A binder for this site on the PTS sugar transporter subunit IIA from Lachnospiraceae has to cover nonpolar side chains that lie close to aspartates, asparagines and a histidine. Burying the greasy surface is generally favorable, but polar groups covered along with it lose their water and need new partners. All structures and effects described here come from computation, and none has been confirmed by experiment.

Target sequence: MLKDILAGRIQIADKAENWKKAIAMVIEPMQKDGVVEGRYLQAIYENVAVNGDYFIIMPEFAMPHTRPEYGALKNGLSLLKLREPVTFSSGQKVSYLIGIAATDSDAHVDTLAELVDVLMDEEVLEKLKNADSVEELQEVFA

Starting binder sequence: NEAAERLFEALERYVEKDADKKDPRYRELLLKAVEIFVEVMEEPDSSSNQDLIDAVYEKVSDFLEDVEDKDVKKAIRTAYIIFRSLIFLI

Here is the predicted structure of the unmutated complex.
Amino acid sequence: MLKDILAGRIQIADKAENWKKAIAMVIEPMQKDGVVEGRYLQAIYENVAVNGDYFIIMPEFAMPHTRPEYGALKNGLSLLKLREPVTFSSGQKVSYLIGIAATDSDAHVDTLAELVDVLMDEEVLEKLKNADSVEELQEVFA
Amino acid sequence: NEAAERLFEALERYVEKDADKKDPRYRELLLKAVEIFVEVMEEPDSSSNQDLIDAVYEKVSDFLEDVEDKDVKKAIRTAYIIFRSLIFLI
Repeated sequence: MLKDILAGRIQIADKAENWKKAIAMVIEPMQKDGVVEGRYLQAIYENVAVNGDYFIIMPEFAMPHTRPEYGALKNGLSLLKLREPVTFSSGQKVSYLIGIAATDSDAHVDTLAELVDVLMDEEVLEKLKNADSVEELQEVFA
Repeated sequence: NEAAERLFEALERYVEKDADKKDPRYRELLLKAVEIFVEVMEEPDSSSNQDLIDAVYEKVSDFLEDVEDKDVKKAIRTAYIIFRSLIFLI
């Protein structure tokens, strides 16, 4: 289920220059695959300006997203692991970014519930911490 | 109003999927947490999504202090995270 929605959009990097770059890095694969329009990223930045770091909803995890009418064309996920955490404007440190695009609220809820339920599993979190390659990250969600 | 209704339906569906695994009182506790989310959203004084999130967090945190089952606590925290994510989509 999550594997299919991710569709291989999994990245690992040593660091991101800043939090804006980190968001851009995780959204880019979905833009490349036609899951989101180019304006989706700018809409996320604008939402942050109004609402702050609204998408840091679990320790170390940011889930950048915005409303479908701002450029979500398909349902999709994208994962970026940073070996060195990036610090957001709130001072919160993030090692995992998961970009979310949804065209339908019901599908979004189902995907988010499955994603969060998996991420609340301590065994899964340990595997994420120990993963040092895209292939190992892919196996966490298989 | 319609946004709150859609959010309640989505969270209720999550609770139904999760509650089948465990104790019948598990479902009751999750639904009480969802009612807190909806009640805060219907407050006429709420002026921003962050104010709503802060208010829900405080009420859910107080509620969680009375819950001893760690699996129930985890499920309630998950429902809260879904609420936080959805409020900016609806």

The starting binder is a helical protein of 90 residues. Its helix 4 lies across target I57, M58, V109, L112, A113, V116 and M120 and reaches the loops carrying target Y54 and H65, while its helix 1 faces target D106 and D110. Every edit is in the binder. Each mutant is made from the best design so far and compared with it, beginning with the starting design.

With K74->R and I81->V, computed binding goes down. In helix 4, K74 rests against target M120, and I81 fits among target I57, M58 and V116. Arginine keeps the positive charge and valine removes a methyl group, so both edits are conservative. Even so, the mutant cannot be placed reliably on the target, leaving its contacts unknown, and it is set aside.

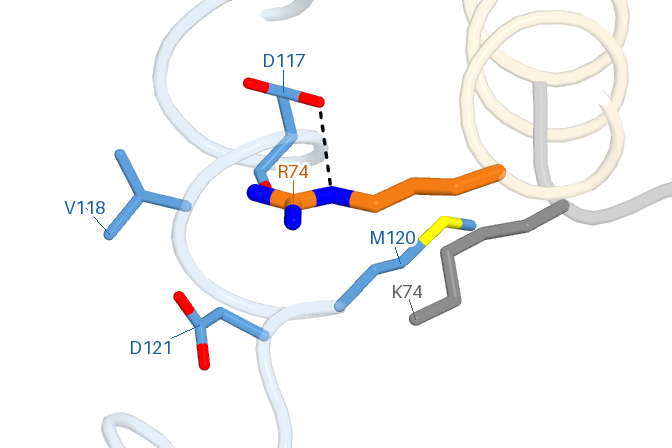
K74->R beside target D117, M120 and D121, with the old side chain gray, the new one orange and target residues blue. Only one of the repeated predictions is pictured each time, with dashes for its possible hydrogen bonds; the discussion ignores those that don't recur across predictions.

The pair R13->N and R84->Y is predicted to be damaging. R13 in helix 1 forms salt bridges with target D106 and D110, which a short, neutral asparagine cannot reproduce. R84 in helix 4 hydrogen-bonds to the backbone of target Y54 and touches target I57. The mutant's binding geometry is uncertain, so the lost charge pairing is only a candidate explanation.

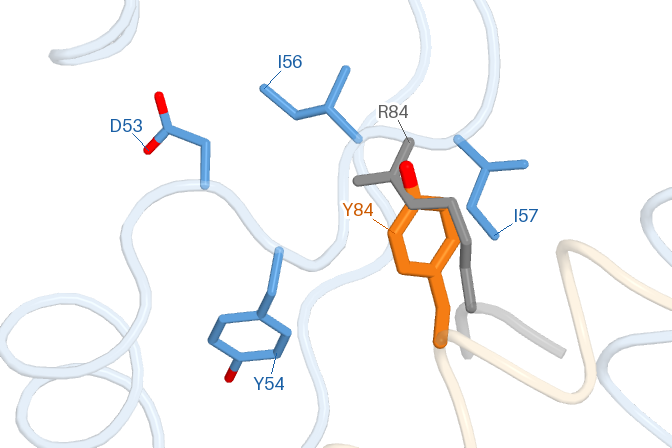
R84->Y with target D53, Y54, I56 and I57.

R6->L together with T78->W is expected to reduce affinity. Leucine cannot make the hydrogen bond that R6 in helix 1 gives to target S105. Tryptophan is far larger than T78, which sits against target V116 from helix 4, and may crowd the interface. No dependable model of the complex is available to test either idea.

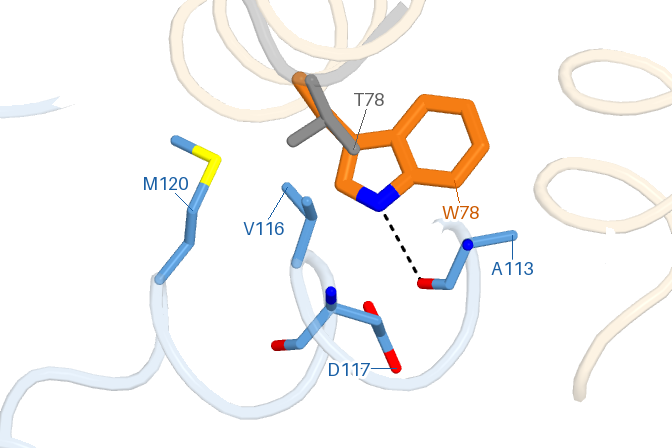
T78->W with target A113, V116, D117 and M120.

Predicted affinity is lower for I82->M with I90->V. I82 in helix 4 meets target A113, while I90 at the end of the chain only grazes target R67. Both replacements stay nonpolar but change shape, and with the mutant's placement unresolved, the contacts do not explain the decline.

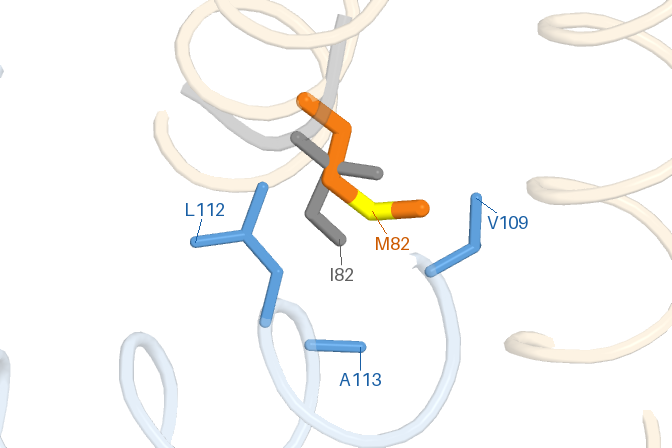
I82->M with target V109, L112 and A113.

P44->N and R84->Q are predicted to be neutral together. Position 44, in a binder loop, has no lasting contact with the target in either form. Q84 keeps both the hydrogen bond to the target Y54 backbone and the contact with target I57, suggesting that a neutral amide can stand in for arginine here. With no gain, the starting design remains the best design so far.

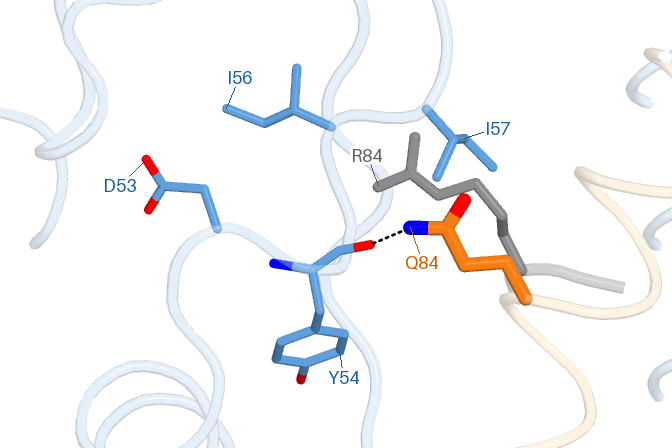
R84->Q with target D53, Y54, I56 and I57.

Computed binding goes down when R6->K is combined with I82->V. Lysine has less reach than the arginine that bonds to target S105, and valine offers less surface to target A113. The mutant has no well-defined position on the target, and neither edit can be singled out.

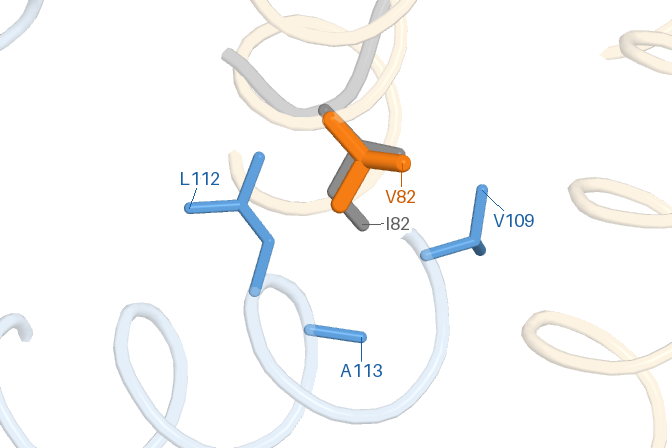
I82->V with target V109, L112 and A113.

The combination of K74->R and R84->M is predicted to be deleterious. Position 74, next to target M120, stays basic. Methionine could still cover target I57, but it cannot donate a hydrogen bond to the target Y54 backbone as arginine and glutamine do. That difference may matter, although the mutant's contacts cannot be determined.

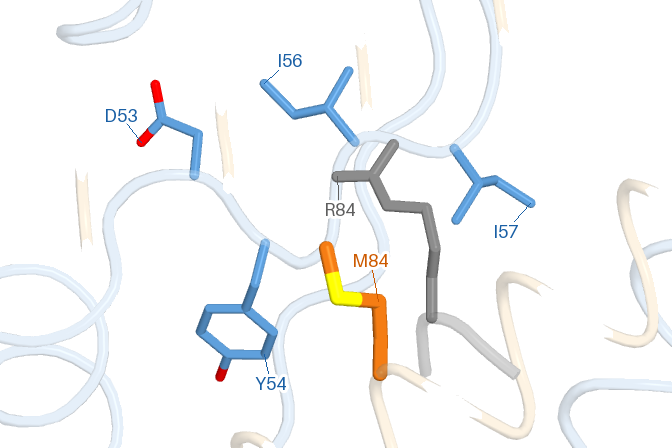
R84->M with target D53, Y54, I56 and I57.

For I82->K with F88->Y, predicted affinity is lower. Lysine puts a charge where isoleucine meets nonpolar target A113, and burying an unpaired charge is usually costly. Tyrosine adds a hydroxyl to the helix 4 ring that lies against target N51 and Y54. The lysine is the likelier problem on chemical grounds, but the modelled complex is too uncertain to show this.

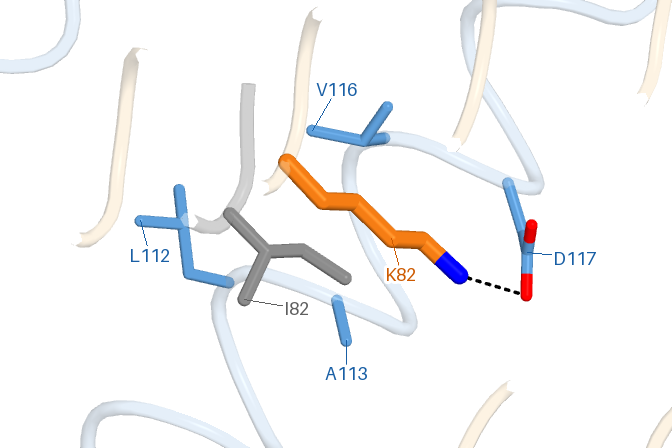
I82->K with target L112, A113, V116 and D117.

The edits R13->L and K74->L are predicted to be damaging. Leucine at 13 cannot form the salt bridges with target D106 and D110, and leucine at 74 removes another positive charge beside target M120. No reliable arrangement emerges. As with asparagine at 13, the result is consistent with the acidic patch needing a basic partner.

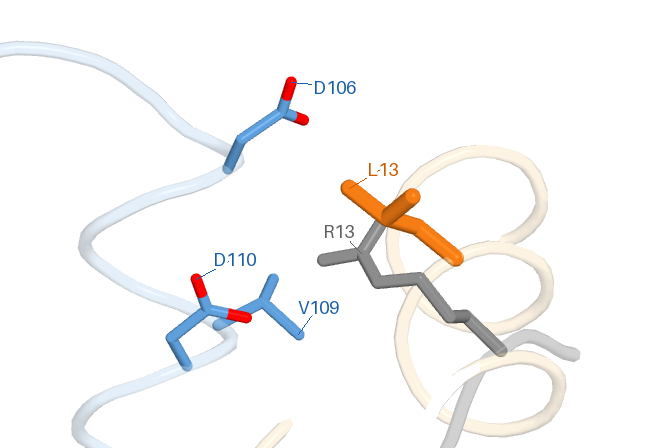
R13->L with target D106, V109 and D110.

T78->I with F88->Y is expected to enhance affinity. T78 touches target V116, whereas the larger, nonpolar I78 reaches target A113, D117 and M120. Y88 keeps the ring against target N51 and Y54. Nearby, binder R6 gains a salt bridge with target D106, binder Y14 shifts from target A113 to D117, and binder R84 loses its hydrogen bond to target Y54. Either edit could contribute, and both are carried forward in what becomes the best design so far.

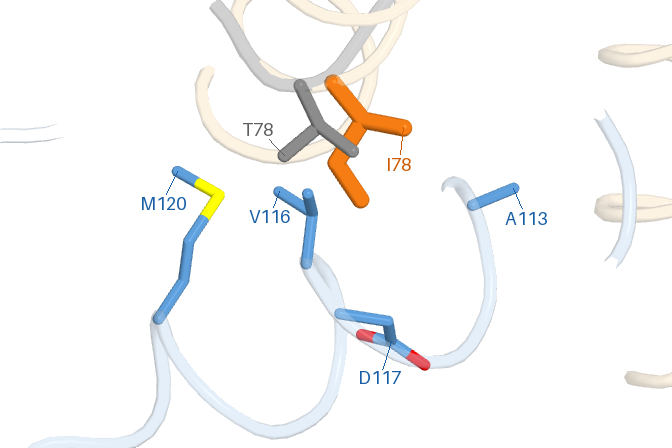
T78->I with target A113, V116, D117 and M120.

With K74->N and R84->A, computed binding goes down sharply. In the best design so far, K74 forms a salt bridge with target D117, hydrogen-bonds to its backbone and touches target M120, while R84 covers target I57. The shorter, uncharged replacements probably cannot maintain these contacts, though the mutant yields no trustworthy bound structure.

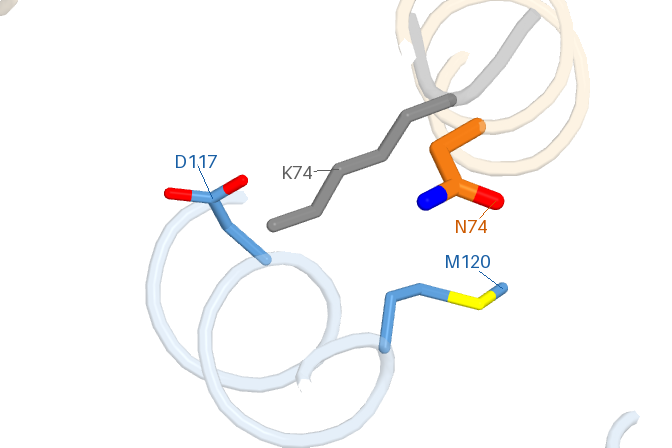
K74->N with target D117 and M120.

I81->V and I82->V are predicted to be tolerated, with no clear change. V81 keeps target I57 and V116 but loses M58 and L112. V82 retains target V109 and A113 and picks up L112. Slightly smaller nonpolar residues therefore seem able to cover this patch in the present background, although each edit appeared earlier in a mutant with lower predicted affinity. Neither is kept.

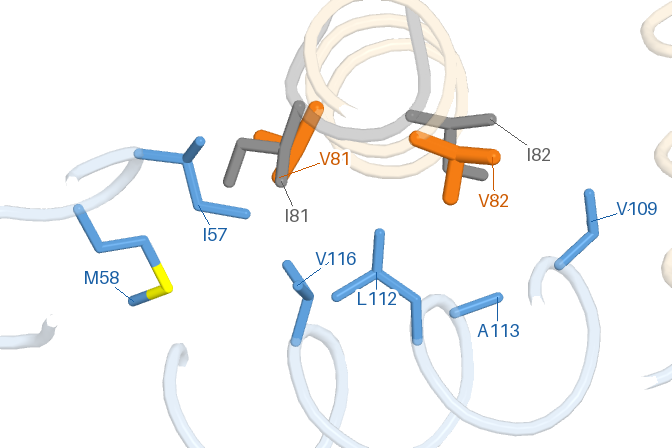
I81->V and I82->V with target I57, M58, V109, L112, A113 and V116.

Predicted affinity is about the same after E12->K and I78->T. Position 12 in helix 1 makes no persistent target contact with either charge. The restored T78 returns to target V116 and gives up A113, D117 and M120. This suggests that the earlier gain owes more to Y88 than to I78, although the accompanying charge reversal prevents a clean test. The best design so far keeps I78.

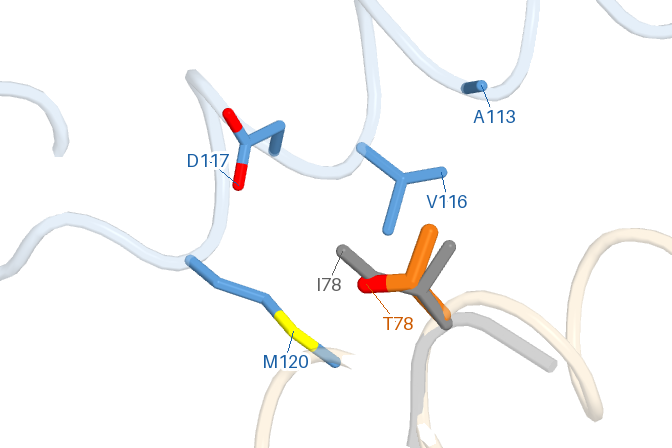
I78->T with target A113, V116, D117 and M120.

The pair I81->T and L86->V is predicted to be strongly deleterious. I81 is surrounded by target I57, M58, L112 and V116, and L86 in helix 4 touches target V109. Threonine is about the size of the tolerated valine, so its hydroxyl may be the difficulty in such greasy surroundings. The shortening at 86 could also contribute, and the mutant's orientation is too doubtful to separate the two.

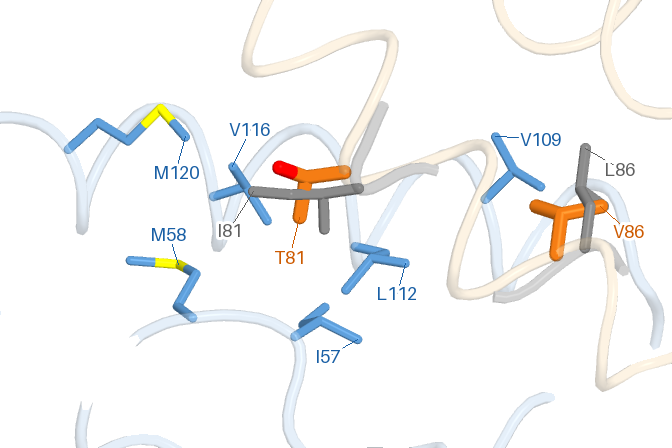
I81->T and L86->V with target I57, M58, V109, L112, V116 and M120.

K74->Y combined with Y88->W is expected to reduce affinity greatly. Tyrosine at 74 cannot form the salt bridge with target D117, and tryptophan brings a bulkier ring to the space beside target N51 and Y54. Lost charge pairing and crowding are both plausible, but no credible complex is obtained.

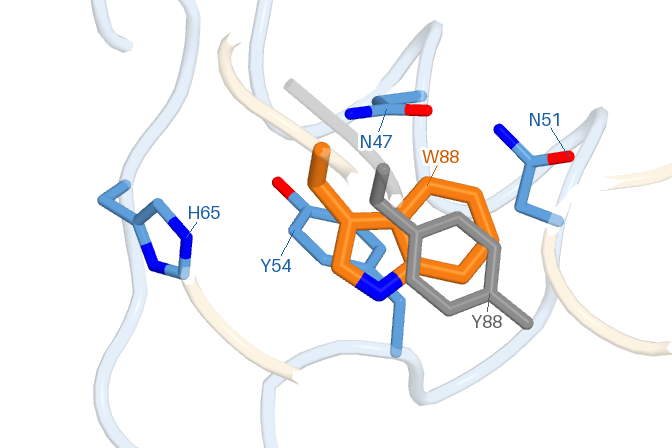
Y88->W with target N47, N51, Y54 and H65.

Predicted affinity is much lower with R77->A and R84->Q. From helix 4, R77 lies along target M120 and R84 along target I57. Glutamine at 84 was tolerated in the starting background, which casts more suspicion on the truncation at 77. This remains an inference, because the background has changed and the mutant's contacts are unresolved.

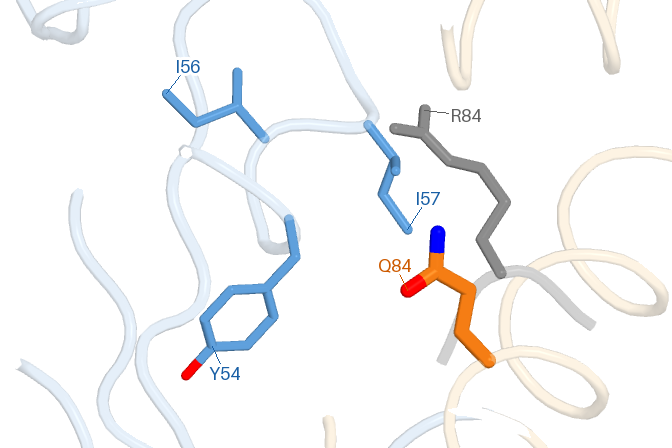
R84->Q with target Y54, I56 and I57.

A3->R and Q50->N are predicted to be highly advantageous. Neither position 3 in helix 1 nor position 50 in helix 3 holds a consistent target contact before or after, so direct contacts do not explain the gain. Helix 1 does engage differently: binder K17 gains a salt bridge with target D110 and binder Y14 returns to target A113, while binder R6 loses its salt bridge with target D106. The effect may be indirect, and this mutant, with both edits, becomes the best design so far.

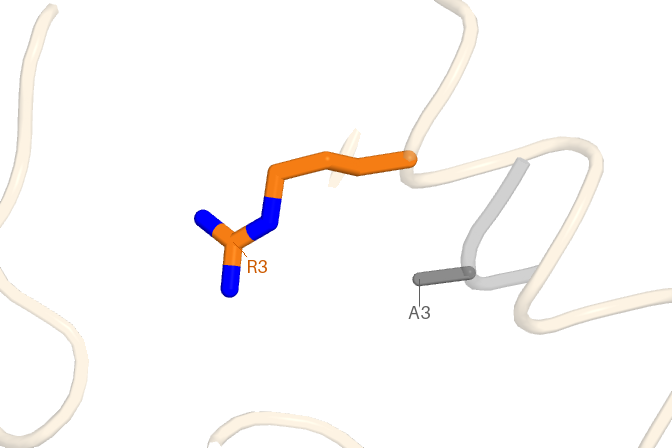
A3->R, with the old binder laid onto the new pose and no target residue close enough to be drawn.

Computed binding goes down steeply with I78->H and Y88->F. H78 hydrogen-bonds to target D117 and touches V116 and M120, but loses the contact that I78 makes with target A113. Binder K74 also loses its hydrogen bond to the target D117 backbone. F88 still meets target N51 and Y54, now without a hydroxyl. Since the small polar threonine is tolerated at 78, the bulky histidine ring or the loss of tyrosine may be responsible. Neither edit is kept.

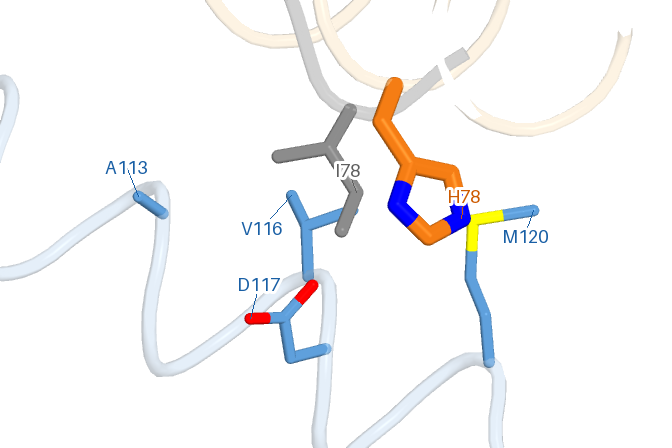
I78->H with target A113, V116, D117 and M120.

K74->R with S85->I is predicted to be strongly beneficial. R74 preserves the salt bridge and backbone hydrogen bond with target D117 and the contact with target M120. In helix 4, S85 hydrogen-bonds to target H65 and H108, whereas I85 keeps a backbone hydrogen bond with H65 and presses against target H65, I100 and L112. Binder N50 also gains a hydrogen bond to the target N51 backbone. Filling nonpolar space at 85 is a plausible source of the gain, but neither edit is tested alone. Both are carried forward.

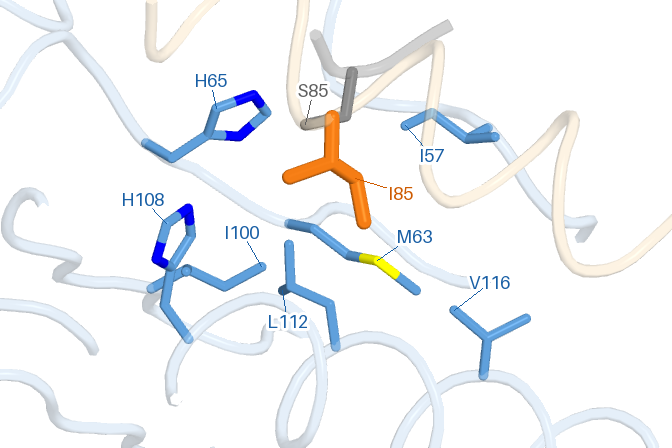
S85->I with target I57, M63, H65, I100, H108, L112 and V116.

This mutant is the best design overall. It carries A3->R, Q50->N, K74->R, T78->I, S85->I and F88->Y, its interface is modelled with confidence, and its predicted affinity is much higher than that of the starting design.

Final binder sequence: NERAERLFEALERYVEKDADKKDPRYRELLLKAVEIFVEVMEEPDSSSNNDLIDAVYEKVSDFLEDVEDKDVKRAIRIAYIIFRILIYLI

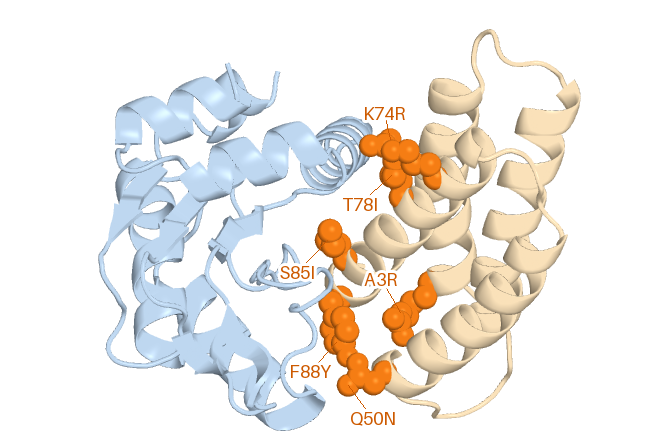
The whole final complex, with the target pale blue, the binder pale orange and side chains that differ from the start as orange spheres.

The predictions favor a helix with a nonpolar face and basic residues at its margins. Binder I81, I82, I85 and L86 form the center, covering target I57, M58, I100, L112, A113 and V116, with binder L89 extending to target H65 and A102. Medium-sized aliphatic side chains suit this face, and valine is tolerated at 81 and 82 in one background. Position 78 accepts isoleucine or threonine. Tyrosine is the favored ring at 88, against target N47, N51 and Y54, and a long side chain at 84 covers target I57.

Around this center, the predictions favor binder R13 and K17 opposite the acidic patch of target D106 and D110, and arginine or lysine at 74 opposite target D117. Binder R3 and N50 arrive together with a large computed gain whose cause is unclear. The edits to avoid are those that remove the charge at 13 or 74, put a polar or charged group at 81 or 82, place a bulky ring at 78, enlarge the ring at 88, or cut 77 or 84 back to alanine. Because every mutant carries a pair of edits, these preferences are inferences from the overall pattern.